# Side-chain swaps in a minibinder against a Neobacillus SMP-30 family protein

Our target is a protein of the SMP-30/gluconolactonase/LRE family from Neobacillus, and we may be looking at just one domain of it. The site consists mostly of strands, with a little helix and loop alongside. Every structure and binding effect we discuss is a computed prediction, and nothing has been measured.

Here is the target: MTRERTTIVDSYDGKPLNGLNDLIFDQSGGLYFTEPMGSSATKPVGRVFYLPPNNREPILFLEGIAYPNGIAISANGQRVYISEFATNRIISVPSKEAKDARETPFCLRSI

And here is the 90-residue binder we start from: MKIRKNKDGRVEIIFDDEEFKEFNKLKKEYKGKKVKNLEEFIEFVDSGDVPPAIKKFANKMQKFYKKYENNPTVRDAIDDFIALFMLPPP

The binder lays its second strand against the target, with V11, I13 and F15 making backbone hydrogen bonds to the target's S92, I90 and N88. The binder's first helix also meets N88, while its fourth helix rests on the target's A72, Y81 and I90. Each mutant makes one swap in the binder and is compared with the working design, our best up to that point.

## I13E

I13E is predicted to be severely damaging. The binder's I13 sits in the second strand, backbone-bonded to the target's I90, and with glutamate there the binder has no reliable placement. Glutamate keeps the same backbone groups, so the likely trouble is a charge in greasy surroundings.

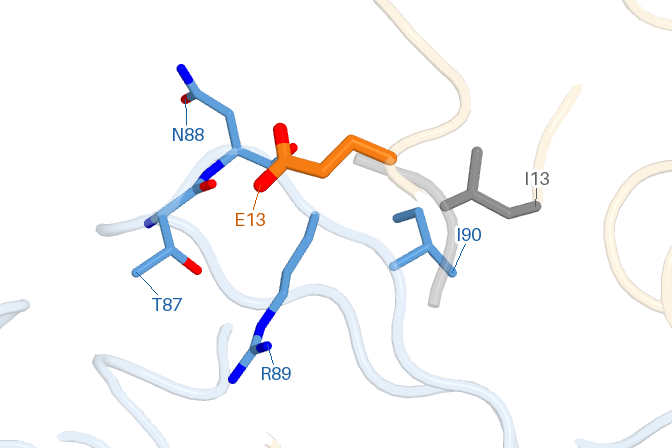
I13E is overlaid on the earlier pose near the target's N88, R89 and I90, with the old side chain gray, the new one orange and target residues blue. Throughout, dashed lines are the polar contacts of just the one model drawn; the text follows the consensus of the predictions, so the two can differ.

## A77K

With A77K, predicted binding is much weaker. This alanine in the binder's fourth helix only grazes the target's Y81 and S92, yet lysine leaves the docking uncertain. A long, charged side chain may be hard to fit here, particularly with the target's positive R79 nearby.

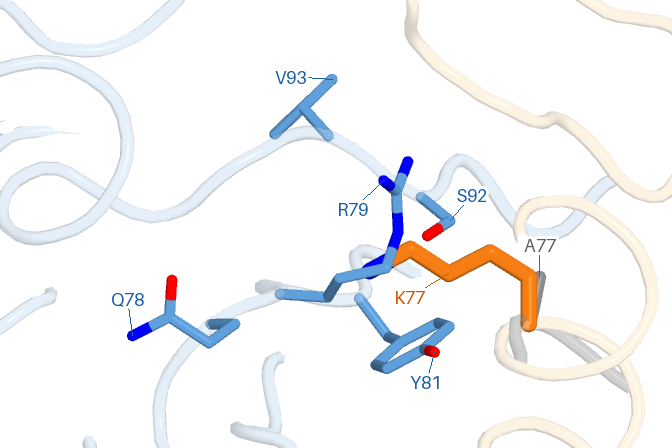
A77K is overlaid on the earlier pose beside the target's R79, Y81 and S92.

## F20N

F20N ranks far lower. From the binder's first helix, F20 packs against the target's N88, and the asparagine mutant has no trustworthy pose. Asparagines can hydrogen-bond to each other, but this spot appears to need the broad surface of the ring.

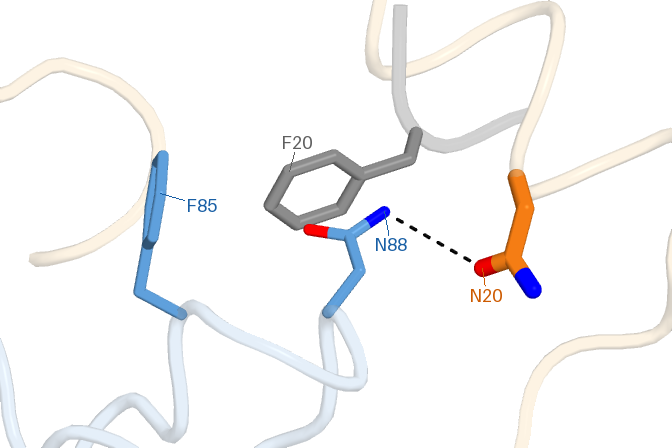
F20N is shown with the target's F85 and N88.

## I13V

I13V is predicted to impair binding. Valine is hydrophobic and well suited to strands, but we can no longer be sure of the pose, or of the backbone bond to the target's I90. Being one carbon shorter than isoleucine, it may leave the space underfilled.

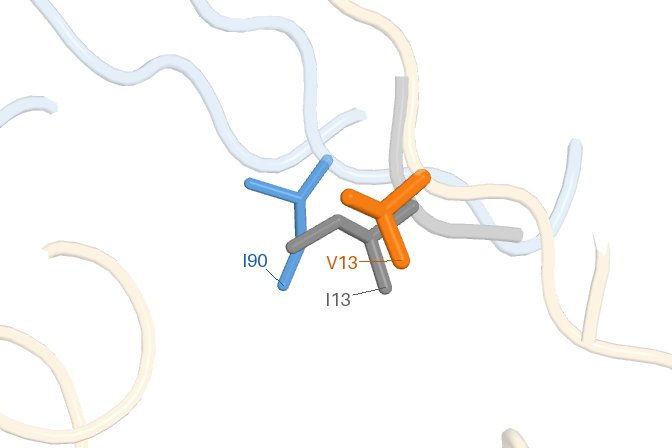
I13V is shown beside the target's I90.

## D8K

The mutant D8K ranks lower. In the loop before the binder's second strand, D8 just brushes the target's P94 and R102, and with lysine no dependable complex emerges. Putting a positive charge near R102 could be unfavorable, and the aspartate may also help shape the loop.

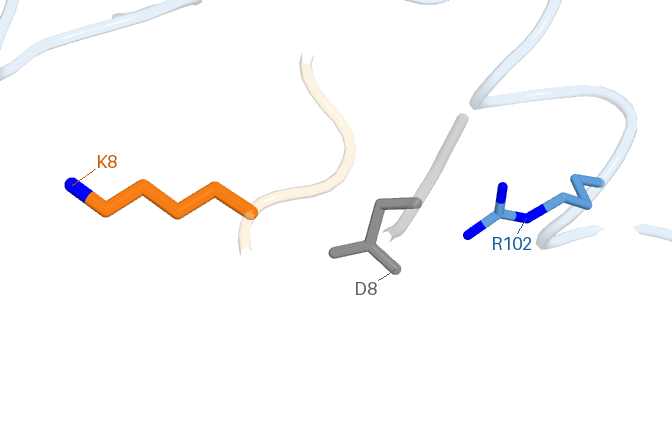
D8K is overlaid on the earlier pose near the target's R102.

## F20D

F20D is predicted to impair binding greatly. The original ring lies against the target's N88, and aspartate, like asparagine, leaves the binder's position unresolved. Since the neutral and the charged replacement both fare so poorly, the shared cause is probably the loss of hydrophobic bulk.

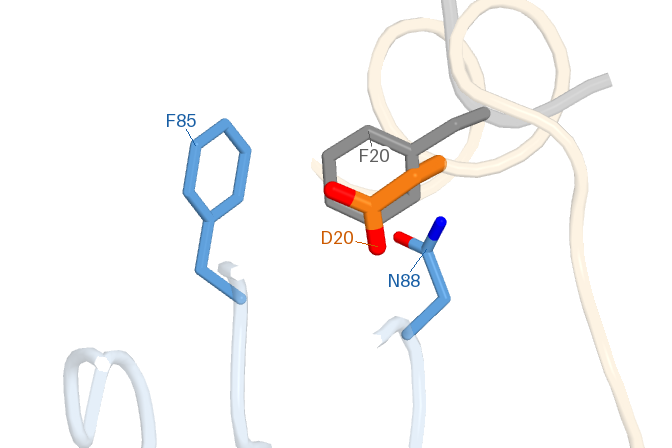
F20D is shown with the target's F85 and N88.

## F81N

For F81N, predicted binding is far weaker. The binder's F81 reaches from the fourth helix to pack on the target's I90, and asparagine gives no convincing bound arrangement. A small polar amide is presumably poor cover for an isoleucine. The working design is still our starting sequence.

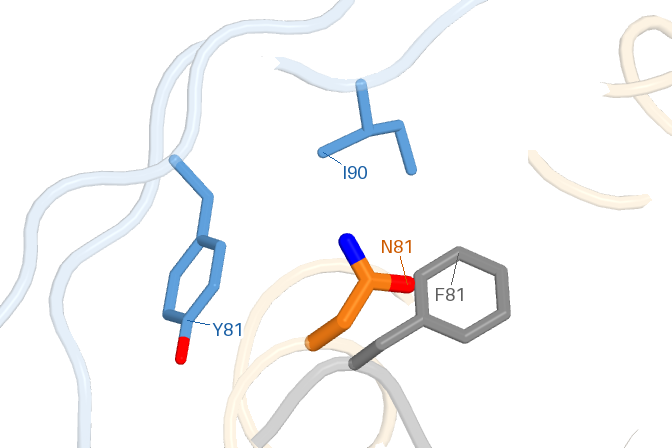
F81N is shown with the target's Y81 and I90.

## D16T

D16T is predicted to be advantageous. Position 16 lies in the loop between the binder's second strand and first helix. Aspartate and threonine both make only glancing contact with the target's N88, so the contacts do not explain the gain. We carry T16 into the working design.

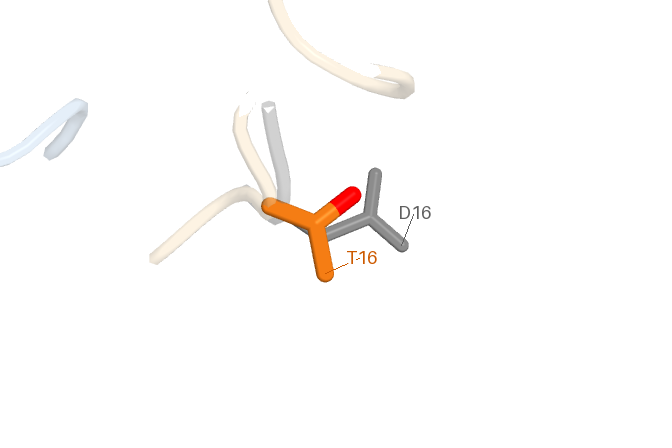
D16T is shown with no target residue close enough to draw.

## E12K

E12K ranks far below the working design. On the binder's second strand, E12 packs against the target's R89 and forms a salt bridge with it, whereas the lysine mutant cannot be placed with confidence. Notice that the binder's R4 and R10 already sit close to R89. The swap probably removes a balancing negative charge and adds another positive one to the cluster.

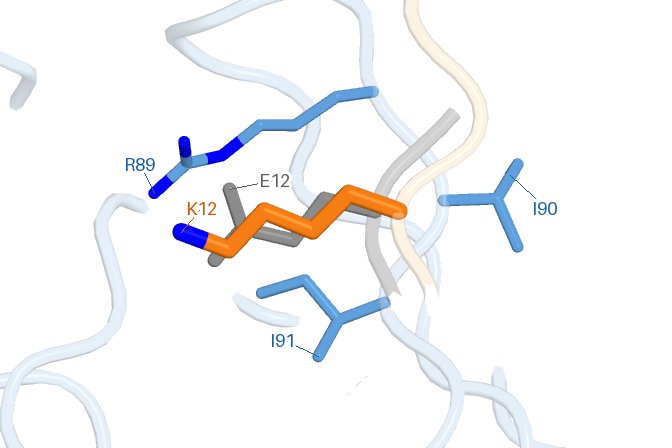
E12K is shown with the target's R89, I90 and I91.

## L84M

Swap in L84M, and predicted binding is weaker. Leucine, in the binder's fourth helix, packs on the target's A72 and Y81. Methionine keeps those contacts and extends to I73 and S74, but the binder's neighboring F85 loses its packing on Y81. Wider reach need not mean better fit: the flexible chain may seat the helix less well. L84 stays.

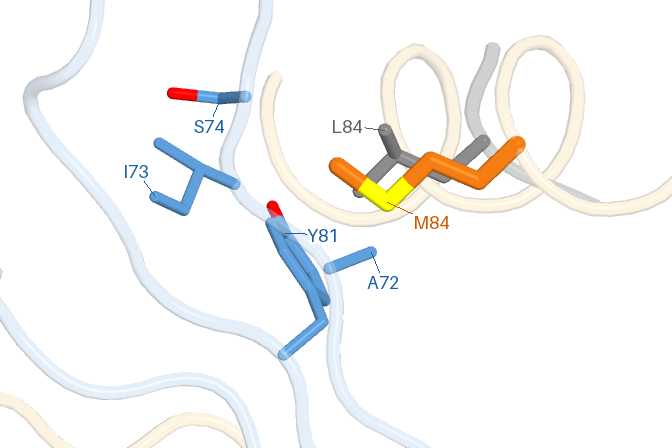
L84M is shown with the target's A72, I73, S74 and Y81.

## G9E

G9E is predicted to improve binding. The glycine, in the loop before the binder's second strand, offers only a backbone hydrogen bond to the target's R79. Glutamate preserves that bond, adds salt bridges to R79 and R102, and packs against P94. Matching this positive patch with an acid is the likely source of the gain. The working design now carries E9 and T16.

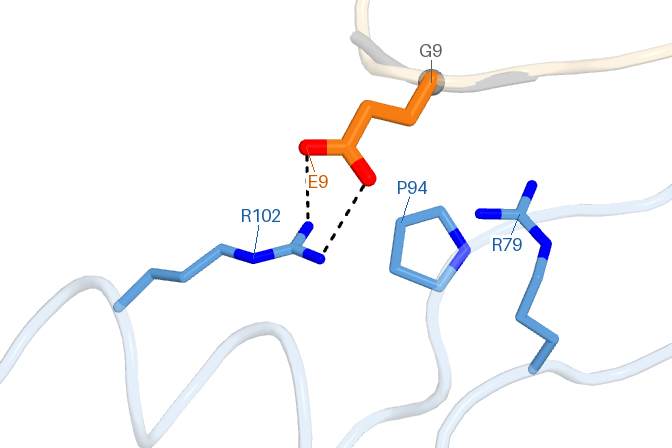
G9E is shown with the target's R79, P94 and R102.

## D8F

D8F is predicted to be damaging. The binder's aspartate now only skims the target's P94, and phenylalanine finds no lasting contact at all. Next door, the binder's E9 loses its salt bridge to the target's R79. Taken with the lysine mutant, this suggests that D8 helps indirectly, perhaps by holding the loop in shape, and we keep it.

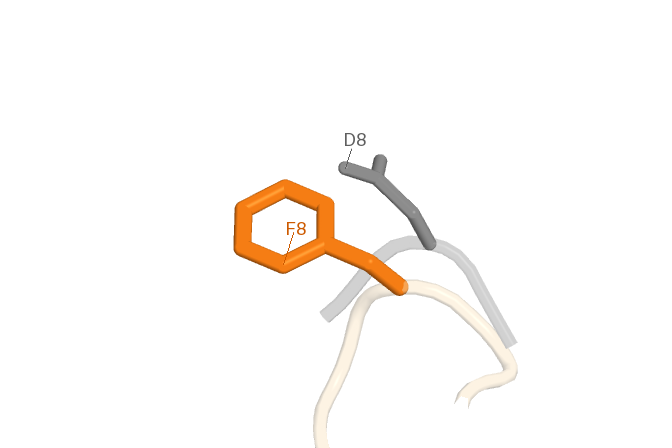
D8F is shown with no target residue within drawing range.

## E9P

E9P makes predicted binding much weaker. The binder's glutamate engages the target's R79, R102 and P94, while proline leaves us without a credible pose. Proline cannot form salt bridges, but neither could the original glycine, which docks well enough. The rigid ring may therefore also distort the loop that hydrogen-bonds to R79.

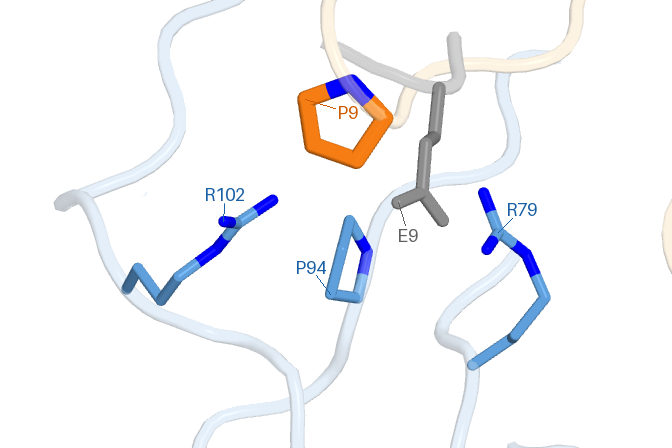
E9P is shown with the target's R79, P94 and R102.

## A77Y

A77Y ranks lower than the working design. Where the binder's alanine hardly reaches the target's Y81 and S92, tyrosine packs on R79 and Y81. Further along the fourth helix, however, the binder's L84 comes off the target's A72. Both large side chains tried here lose to alanine, which suggests that the helix needs a small residue to lie close.

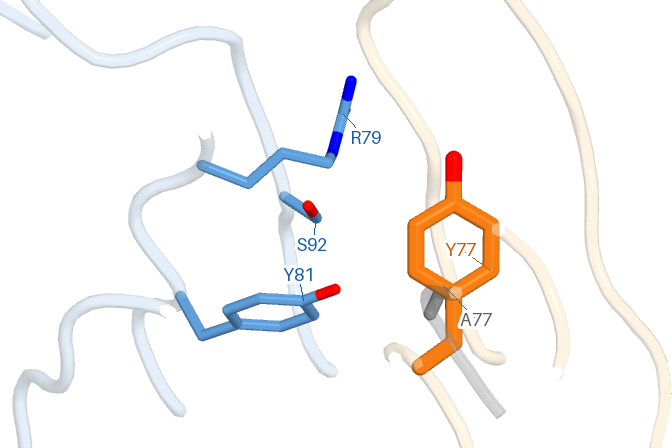
A77Y is shown with the target's R79, Y81 and S92.

## I13F

With I13F, predicted binding is stronger. Phenylalanine keeps the backbone hydrogen bond to the target's I90 and adds side-chain packing on that same residue. Over in the fourth helix, the binder's D80 gains contact with the target's S74. The ring seems to fill a hydrophobic space that isoleucine fills only partly, and that valine and glutamate suit less well still. F13 joins E9 and T16 in the working design.

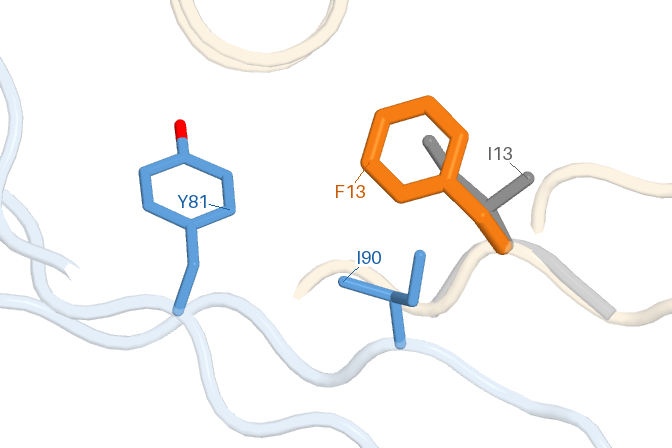
I13F is shown with the target's Y81 and I90.

## I14L

I14L is predicted to be tolerated, with essentially no change. In the binder's second strand, isoleucine and leucine both pack against the target's R89. Either can plausibly cover the hydrocarbon stem of an arginine, so branching seems to matter little here. We stay with I14.

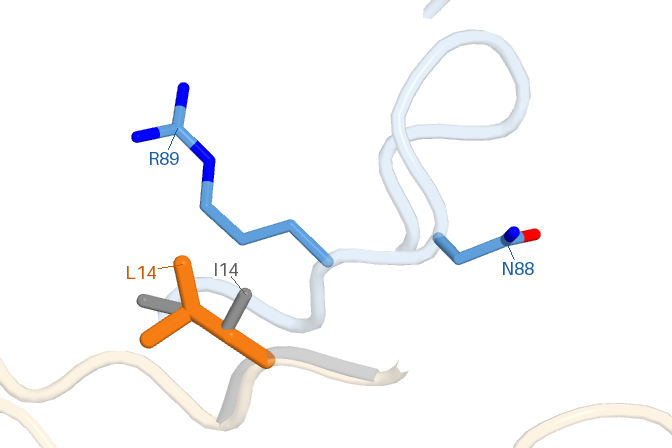
I14L is shown with the target's N88 and R89.

## I54E

I54E ranks about level with the working design. Position 54 is in the binder's third helix, and neither side chain has a persistent contact with the target. That probably explains why so sharp a chemical change has so little effect, though it does not tell us whether the binder's own stability would suffer. I54 is retained.

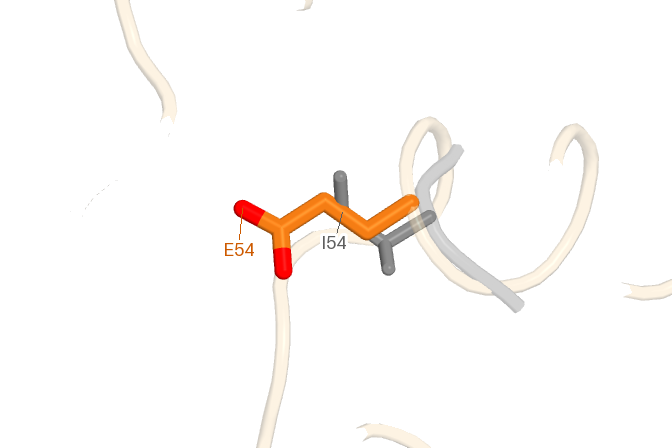
I54E is shown with no target residue near enough to include.

## K55R

K55R leaves predicted binding about the same. This is again the binder's third helix, where neither lysine nor arginine steadily touches the target. The swap preserves the positive charge and offers the interface nothing new, so we keep K55.

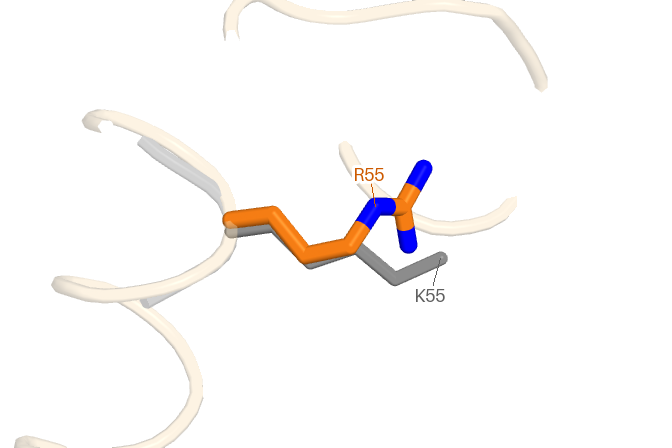
K55R is shown with no target residue close enough to appear.

## F13M

F13M is predicted to impair binding. Like phenylalanine, methionine backbone-bonds to the target's I90 and packs on it. The binder's F15 gains packing on I90 and its F85 on the target's Y81, while its D80 loses touch with the target's S74. These shifts do not clearly explain the result, but a flat, rigid ring may fill the space better than a flexible chain. F13 stays.

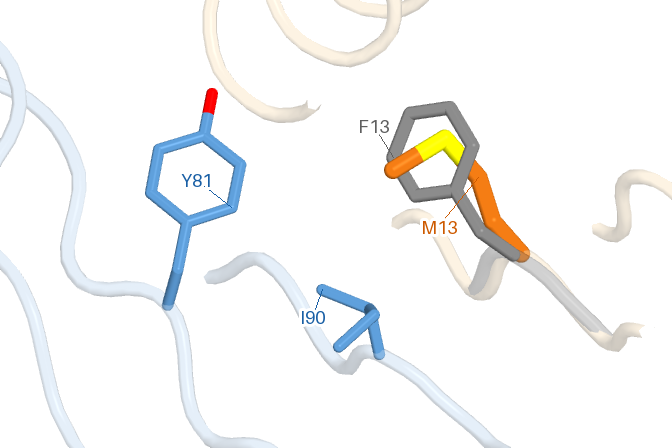
F13M is shown with the target's Y81 and I90.

## The final design

The best design overall combines G9E/I13F/D16T. It ranks far higher than the starting binder, and its interface is predicted with confidence.

Here is its sequence: MKIRKNKDERVEFIFTDEEFKEFNKLKKEYKGKKVKNLEEFIEFVDSGDVPPAIKKFANKMQKFYKKYENNPTVRDAIDDFIALFMLPPP

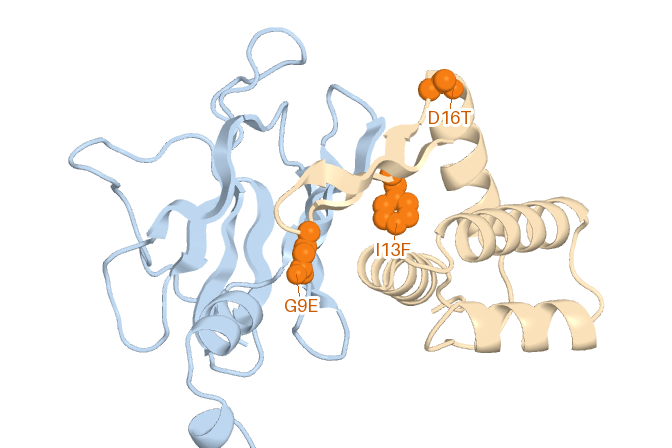
The whole final complex is shown with the target pale blue, the binder pale orange and the side chains that differ from the start as orange spheres.

## What this target wants from a binder

The predictions favor a strand that pairs with the target's N88, I90 and S92, supported by hydrophobic packing. Phenylalanine is the best residue tried at binder position 13, where it joins the binder's F81 and F85 around the target's I90. The binder's F20 supplies a ring against N88, and either isoleucine or leucine serves at position 14.

They also favor acids facing the target's arginines, with the binder's E12 at R89 and its E9 at R79 and R102. In the binder's loops, aspartate is preferred at position 8 and threonine at 16, although neither makes much direct contact. Along the fourth helix, the preference is for a small alanine at 77 and a leucine at 84 that rests on the target's A72 and Y81.

As for what to avoid, the predictions argue against lysine near the target's arginines, proline at binder position 9, bulk at 77, and small polar or acidic residues in place of the hydrophobic ones at 13, 20 and 81. An added contact is no guarantee of stronger predicted binding, especially when another is lost elsewhere.